The surface our binder covers is made of two helices and a little adjoining loop, with a hydrophobic patch ringed by charged side chains. It belongs to an HMA domain-containing protein from Spirochaetota, possibly a single domain of it, and the binder is a nanobody. Every structure and every effect on binding here comes from computation, not experiment.

The target: MARVKTYTYIIDKLTPEKGEKIKKALRQIDEIKSITVSSSEGMVALVAEKDFETELKIACDIAGAVFRVKIKKGLFS

The starting nanobody: QVQLVESGGGLVQAGGSLRLSCAASGSISSIYIMGWYRQAPGKERELVAAISSTTGRPYYADSVKGRFTISRDNAKNTVYLQMNSLKPEDTAVYYCAAYDESDDSWYWGQGTQVTVSS

Modelled complex:
Amino acid sequence: MARVKTYTYIIDKLTPEKGEKIKKALRQIDEIKSITVSSSEGMVALVAEKDFETELKIACDIAGAVFRVKIKKGLFS
Amino acid sequence: QVQLVESGGGLVQAGGSLRLSCAASGSISSIYIMGWYRQAPGKERELVAAISSTTGRPYYADSVKGRFTISRDNAKNTVYLQMNSLKPEDTAVYYCAAYDESDDSWYWGQGTQVTVSS
Repeated sequence: MARVKTYTYIIDKLTPEKGEKIKKALRQIDEIKSITVSSSEGMVALVAEKDFETELKIACDIAGAVFRVKIKKGLFS
Repeated sequence: QVQLVESGGGLVQAGGSLRLSCAASGSISSIYIMGWYRQAPGKERELVAAISSTTGRPYYADSVKGRFTISRDNAKNTVYLQMNSLKPEDTAVYYCAAYDESDDSWYWGQGTQVTVSS
């Protein structure tokens, strides 16, 4: 059974409509178990078997949103 | 509907090079991303590289950065993957992929085998 982690990213220009496009662009990736979009906070979280940062960048390009940064887990700011 | 035809696969020794081509045809006016995925036996299909048709911006998996280069010829609706410094772990079936914004779907080619011998 593959383990999953939550990967969280900051995305600029995110809207509800762009969030849906991001989900559609990623839907064929079986290793992504859930996608949470918070357009008001400019955040996307992936629950996945590995880090799909590059695939998310592509999905953002498709949707017209702007990838900013991955939030580093385990660090406090 | 989008059809993708790959070519350029084959057998090559480690350290060698190959160039893959993928030509898109059909209803292609809404294709915004084209790229390459690969699948080795017993493994999940993984991204190799992609390129935006509108901006020309390339994207690479970490495992191929510095060795592979993706490019696009917009006049021919063709993307290329130049694969240098090939390693046995690059052995896989390479699939061309295109994202069509009009129906929010990925389209896939039939794949071309790349085998890198040590």

Numbering runs sequentially along each chain, with no antibody scheme. One target helix presents Lys21, Lys24, Ala25 and Arg27, followed by Gln28 in a loop. The other presents Thr54, Glu55, Lys57, Ile58, Asp61 and Ile62. The nanobody's CDR3 lies along the first, while CDR1, CDR2 and framework Leu47 meet the second. All changes are in the nanobody, and each candidate is built on and compared with the best design so far, the incumbent.

## Candidate 1

When p.Ala50Leu and p.Tyr99Asp are introduced, the predicted complex is far weaker. Ala50 in CDR2 normally rests on the target's Ile58, and Tyr99 in CDR3 covers its Ala25 and Ile62. No reliable pose emerges, but crowding by leucine or a charge on that hydrophobic patch could be responsible.

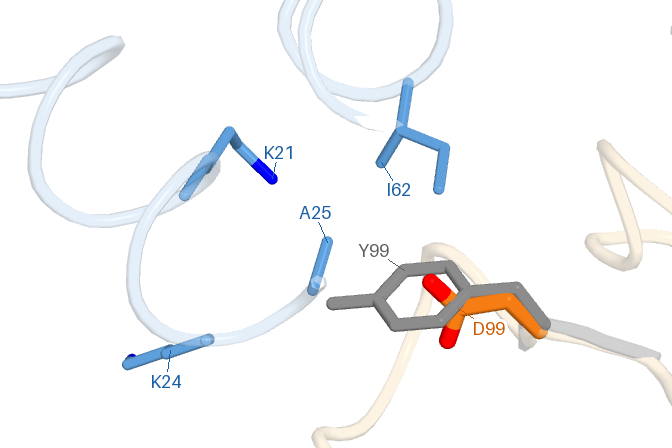
Here p.Tyr99Asp is overlaid on the earlier pose near Ala25 and Ile62, with the old side chain gray, the new one orange and target residues blue. Dashes in these pictures mark polar contacts in a single prediction; the text goes by what most predictions agree on, which may be fewer bonds.

## Candidate 2

With p.Thr54Val and p.Asp104Glu, the predicted interface is better than the incumbent's. CDR2 position 54 makes no lasting contact either way. In CDR3, Asp104 forms salt bridges with the target's Lys21 and Lys24; the longer glutamate keeps only the one to Lys24, along with the backbone hydrogen bond to Arg27.

Meanwhile, the nanobody's Tyr32 gains contact with target Ile62, and its Ser52 a hydrogen bond to target Asp61. Those gains may explain the result, though we cannot credit either change alone. Both carry forward in the new incumbent.

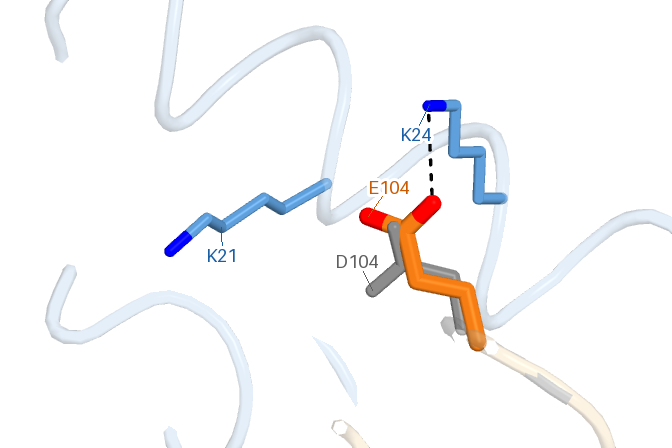
The change p.Asp104Glu beside the target's Lys21 and Lys24.

## Candidate 3

The bottom line on p.Tyr32Met with p.Asp103Tyr is that predicted binding is about the same. Methionine takes over the CDR1 tyrosine's hydrophobic contact with target Ile62, and CDR3 position 103 stays out of the interface. The nanobody's Ser52 loses its hydrogen bond, at no evident net cost. The incumbent stays.

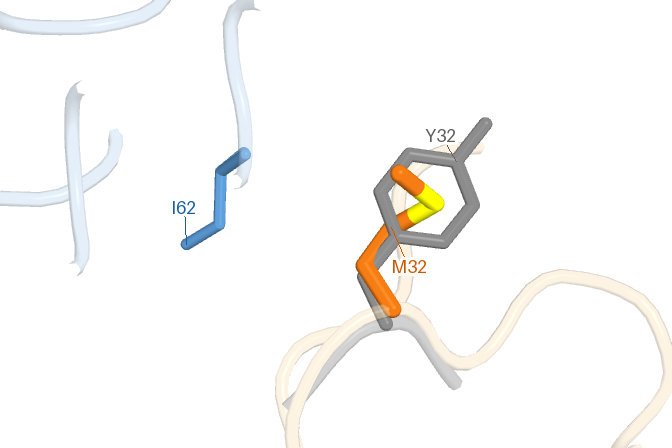
The change p.Tyr32Met beside the target's Ile62.

## Candidate 4

Assuming the binder acquires p.Tyr32Ala and p.Arg57Lys, we expect a complex about as stable as before. Alanine only grazes target Ile62, and CDR2 position 57 only grazes Asp61 with either side chain. The nanobody's Glu101 trades its salt bridge with Lys21 for contact with Ile62. The ring at 32 seems dispensable.

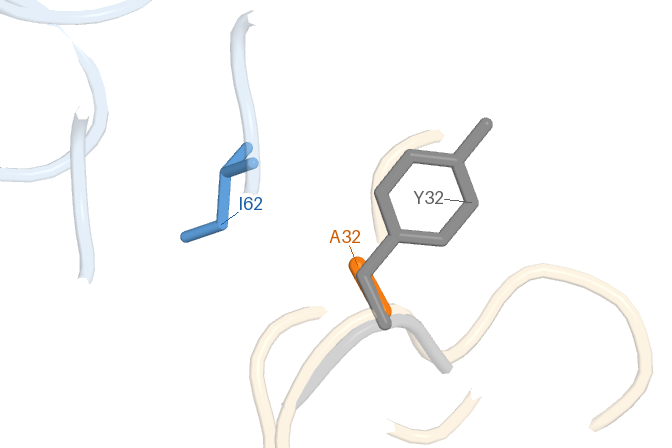
The change p.Tyr32Ala beside the target's Ile62.

## Candidate 5

When p.Ser52Leu and p.Thr55Asn go in, the modelled complex is much weaker. Both original CDR2 hydroxyl residues hydrogen-bond to the target's Asp61. Leucine's side chain cannot do that, and asparagine has a different reach, but without a trustworthy pose we can only suspect those bonds.

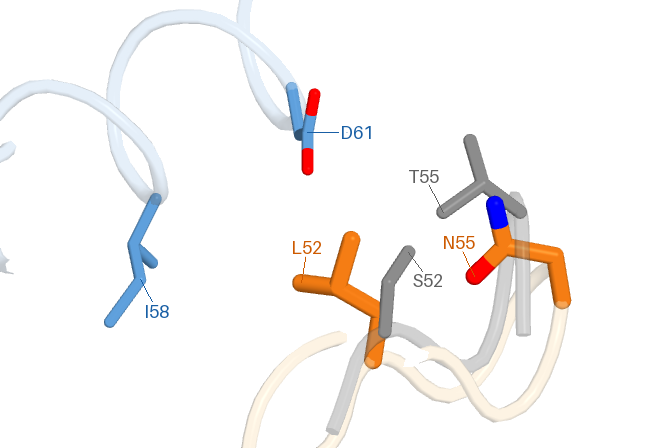
The changes p.Ser52Leu and p.Thr55Asn near the target's Ile58 and Asp61.

## Candidate 6

For p.Thr55Gly with p.Tyr99Phe, the predicted interface is far worse than the incumbent's. Glycine removes a side chain that bonds to target Asp61, and phenylalanine removes the hydroxyl from the ring over Ala25 and Ile62. The binder cannot be placed with confidence, and this pair does not separate the two effects.

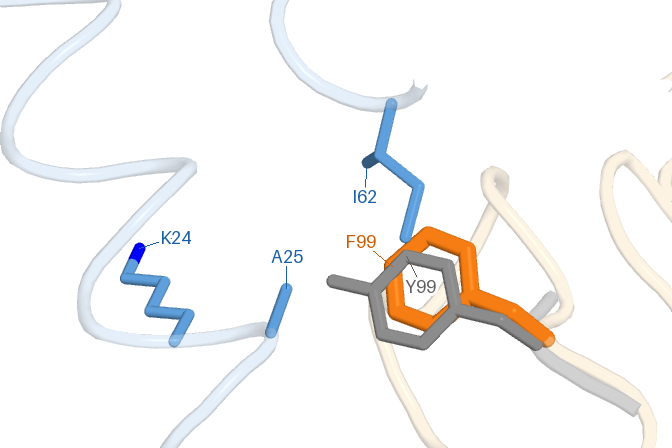
The change p.Tyr99Phe, overlaid on the earlier pose near the target's Lys24, Ala25 and Ile62.

## Candidate 7

Taken together, p.Asp103Thr and p.Ser105Asn leave predicted binding essentially unaffected. Position 103 still has no stable partner. In CDR3, Ser105 only brushes the target's Arg27, while asparagine hydrogen-bonds to it. That bond, perhaps competing with water, brings no net gain, so neither change is kept.

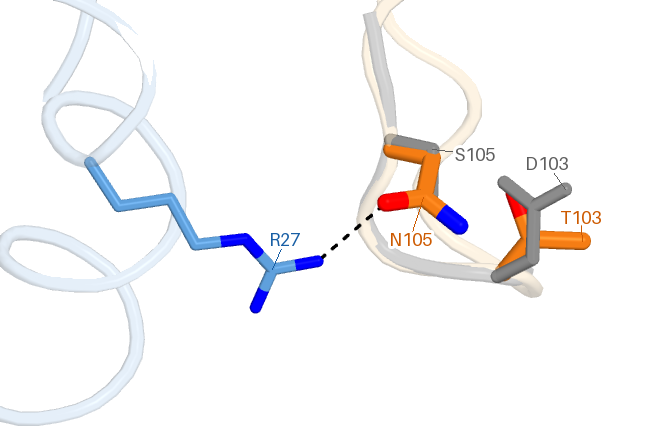
The changes p.Asp103Thr and p.Ser105Asn near the target's Arg27.

## Candidate 8

If the binder takes on p.Tyr59Phe and p.Tyr99Asn, we expect a far less stable complex. Tyr59 in CDR2 lies across the target's Lys57, Ile58 and Asp61 and hydrogen-bonds to Asp61, which phenylalanine's ring cannot do. Asparagine at 99 offers little cover for the hydrophobic patch. Either loss could explain why no dependable pose appears.

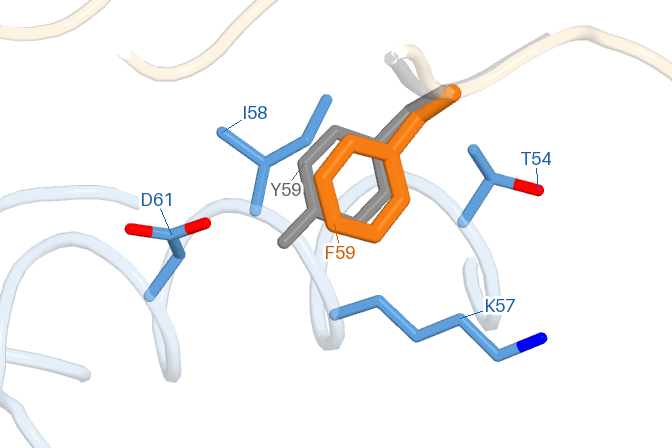
The change p.Tyr59Phe, overlaid on the earlier pose near the target's Lys57, Ile58 and Asp61.

## Candidate 9

With p.Tyr99Phe and p.Trp106Phe in place, the predicted complex is much weaker. Trp106 in CDR3 leans on the target's Gln28 and hydrogen-bonds to the backbone of Ala25. Phenylalanine is smaller and lacks the indole NH, a plausible cause, although the pose is uncertain and position 99 changes too.

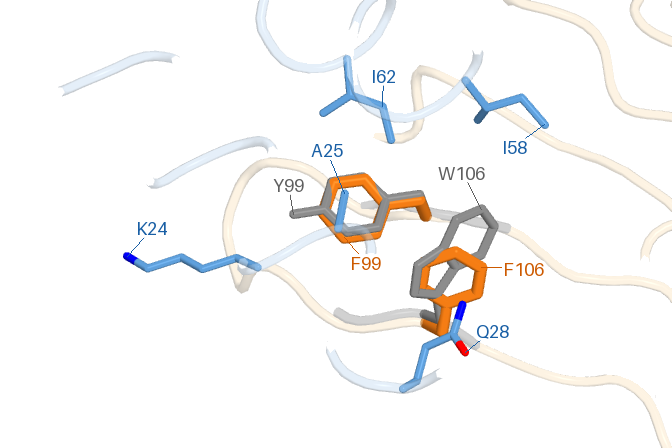
The changes p.Tyr99Phe and p.Trp106Phe, overlaid on the earlier pose near the target's Ala25, Gln28 and Ile62.

## Candidate 10

The computed interface for p.Tyr32Phe with p.Tyr99Asp is far poorer than the incumbent's. Both tyrosines originally touch target Ile62, and the variant has no convincing pose. Since position 32 tolerates methionine and alanine, the aspartate on the hydrophobic patch is the likelier cause.

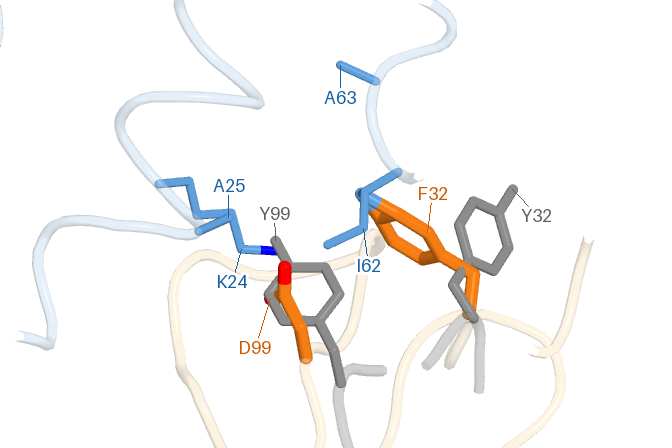
The changes p.Tyr32Phe and p.Tyr99Asp near the target's Ala25 and Ile62.

## Candidate 11

The verdict on p.Val54Ile with p.Tyr59Trp is much poorer predicted binding. The nanobody's position 54 remains uninvolved. Tryptophan still meets target Ile58 and Asp61, but loses tyrosine's hydrogen bond and its contact with Lys57.

The nanobody's Leu47 also leaves Ile58, and its Ser52 lets go of Asp61. New contacts from Ser105 and Trp106 do not compensate, suggesting that the bulkier ring unsettles the fit against this helix.

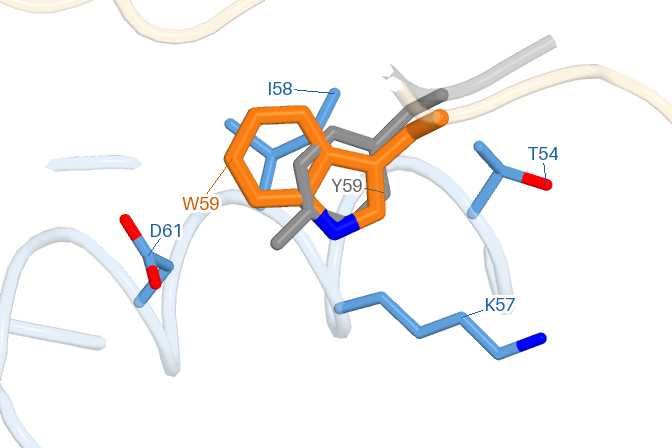
The change p.Tyr59Trp beside the target's Lys57, Ile58 and Asp61.

## Candidate 12

Should the binder acquire p.Ser52Asn and p.Asp103Phe, the complex is expected to be about equally stable. Asparagine preserves serine's hydrogen bond to target Asp61, position 103 again finds no partner, and the nanobody's Glu101 loses its salt bridge to Lys21. The incumbent stays.

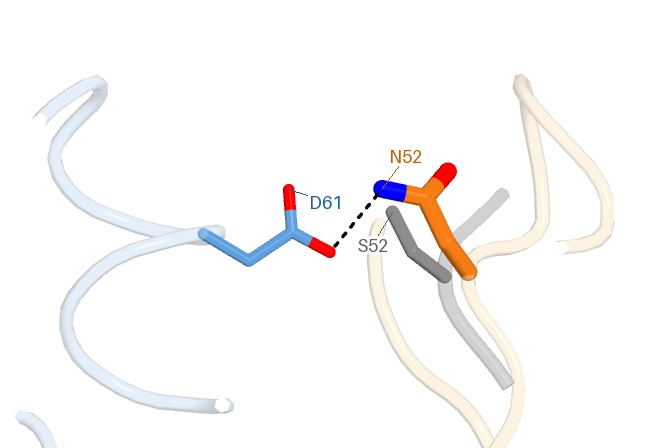
The change p.Ser52Asn beside the target's Asp61.

## Candidate 13

When p.Ser52Asn and p.Ser53Ile are introduced, the predicted complex is tighter. Asn52 now both hydrogen-bonds to target Asp61 and nestles against it, while its CDR2 neighbour at 53 makes no consistent contact before or after. The nanobody's Tyr32 leaves Ile62, and its Glu101 leaves Lys21.

Because Asn52 gives no gain alongside p.Asp103Phe, Ile53 may help indirectly by shaping the loop. Both changes carry forward in the new incumbent.

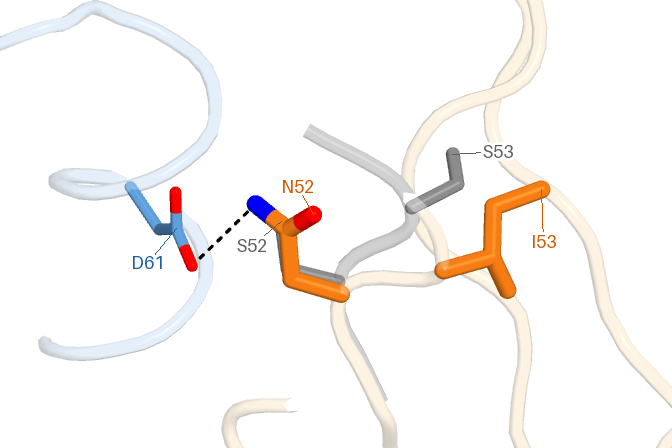
The changes p.Ser52Asn and p.Ser53Ile near the target's Asp61.

## Candidate 14

For p.Arg57Thr with p.Ser105Asp, the predicted interface is worse than the incumbent's. The nanobody's position 57 is out of contact either way, and Asp105 turns a glancing touch of target Arg27 into a salt bridge. The contacts do not explain the decline.

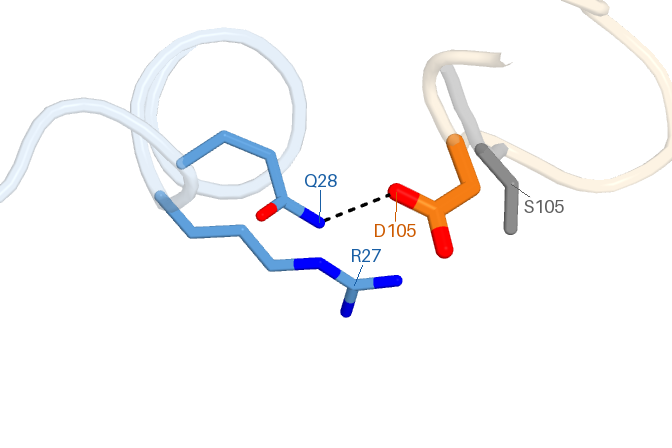
The change p.Ser105Asp beside the target's Arg27 and Gln28.

## Candidate 15

The upshot of p.Ile33Arg with p.Tyr99Asp is far poorer predicted binding. Ile33 in CDR1 sits against the target's Ile58 and Ile62, so two hydrophobic contact residues become charged at once. No reliable pose results, plausibly because burying charges there is costly.

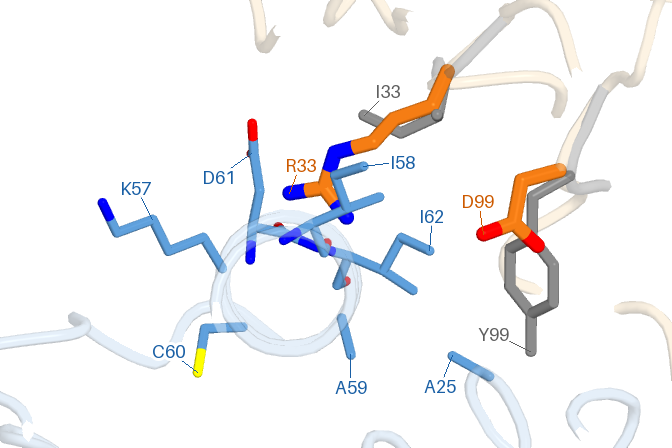
The changes p.Ile33Arg and p.Tyr99Asp, overlaid on the earlier pose near the target's Ala25, Ile58 and Ile62.

## Candidate 16

Given p.Tyr59Trp and p.Glu104Tyr, we expect a much less stable complex. Tryptophan keeps all three target neighbours this time, but again lacks the hydrogen bond to Asp61, and the nanobody's Asn52 fits less closely there. Tyr104 keeps the Lys24 contact and the backbone bond to Arg27, but not the salt bridge. Added hydrogen bonds from Ser105 and Trp106 apparently cannot offset these losses.

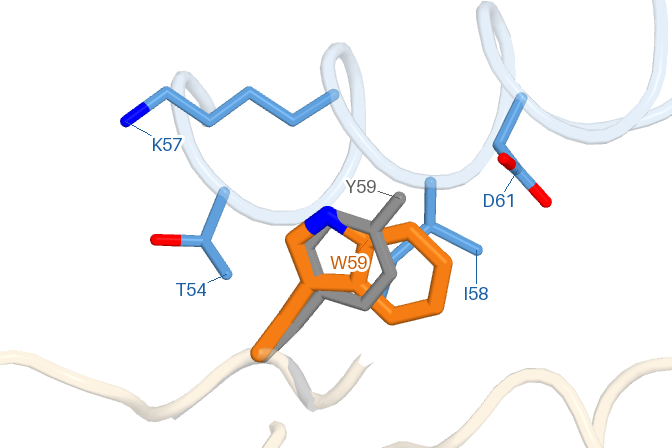
The change p.Tyr59Trp among the target's Thr54, Lys57, Ile58 and Asp61.

## Candidate 17

When p.Tyr99Phe and p.Ser105Asp are combined, the modelled complex is about as tight as before. Phenylalanine covers target Ala25 and Ile62 as tyrosine does, and Asp105 merely skims Arg27. The nanobody's Glu101 regains Lys21, and its Trp106 reaches Ile62.

So the hydroxyl at 99 seems optional here. That points toward the partner changes in candidates 6 and 9, although those have a different background. The incumbent stays.

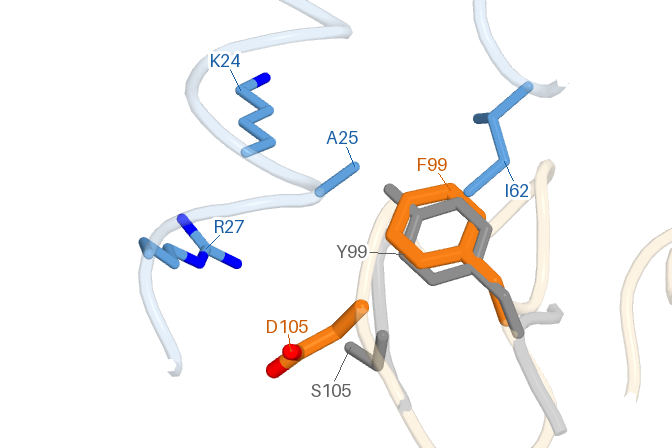
The changes p.Tyr99Phe and p.Ser105Asp near the target's Ala25, Arg27 and Ile62.

## Candidate 18

With p.Ala50Leu and p.Glu104Tyr, the computed interface is far worse than the incumbent's. Leucine still touches target Ile58, while Tyr104 again keeps its other contacts but forfeits the salt bridge to Lys24. That loss is a likely contributor, though leucine may also be too large.

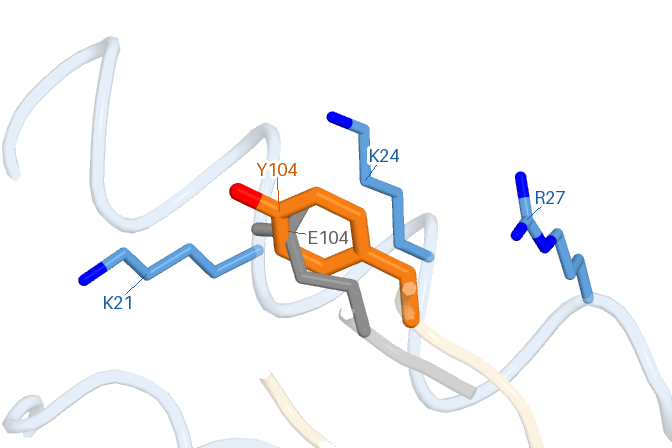
The change p.Glu104Tyr beside the target's Lys21, Lys24 and Arg27.

## Candidate 19

The bottom line on p.Ala50Gly with p.Tyr99Arg is much poorer predicted binding. Glycine loses alanine's contact with target Ile58, and arginine scarcely meets Ala25 and Ile62. Both changes seem to leave the hydrophobic patch less well covered.

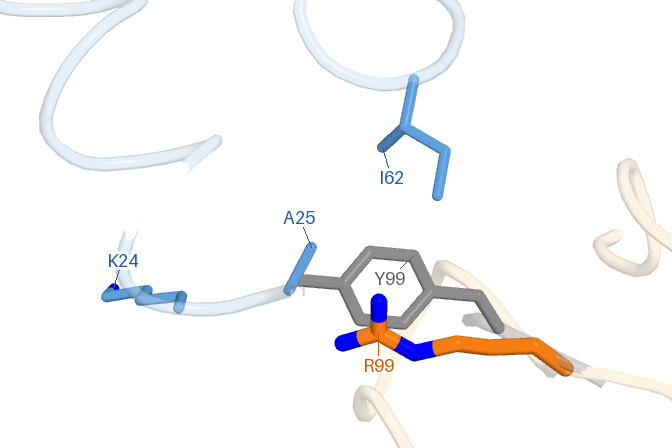
The change p.Tyr99Arg near the target's Lys24, Ala25 and Ile62.

## What this target wants

The best design is candidate 13, carrying p.Ser52Asn, p.Ser53Ile, p.Thr54Val and p.Asp104Glu. Its interface is confidently modelled, and its predicted binding is far better than the starting nanobody's.

Its sequence: QVQLVESGGGLVQAGGSLRLSCAASGSISSIYIMGWYRQAPGKERELVAAINIVTGRPYYADSVKGRFTISRDNAKNTVYLQMNSLKPEDTAVYYCAAYDESDESWYWGQGTQVTVSS

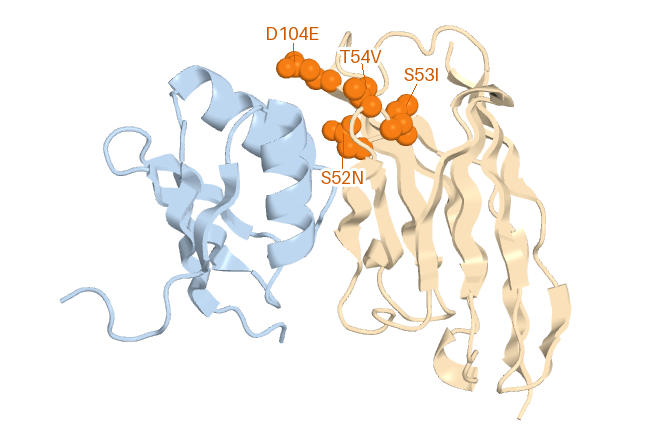
The whole final complex, with the target pale blue, the binder pale orange and side chains that differ from the start as orange spheres.

Changes always come in pairs, so preferences at single positions are inferences. The predictions favor hydrophobic cover for the target's Ala25, Ile58 and Ile62, supplied by the nanobody's Ile33, Leu47, a small alanine at 50 and an aromatic ring at 99. Around that core, they favor hydrogen-bond donors for target Asp61, namely Asn52 and Tyr59, with Thr55 left in place. On the other helix, they favor an acidic residue at 104 for target Lys24, and Trp106 for the Ala25 backbone and Gln28.

The nanobody's positions 32 and 103 appear tolerant, and extra bonds from 105 to target Arg27 bring no predicted gain. Hydrophobic residues at 53 and 54 accompany the improvements without making lasting contact. What the predictions advise against is putting charged or small polar side chains over the hydrophobic patch, resizing position 50, or giving up Tyr59's bond to Asp61 or the salt bridge to Lys24 for a bulkier ring.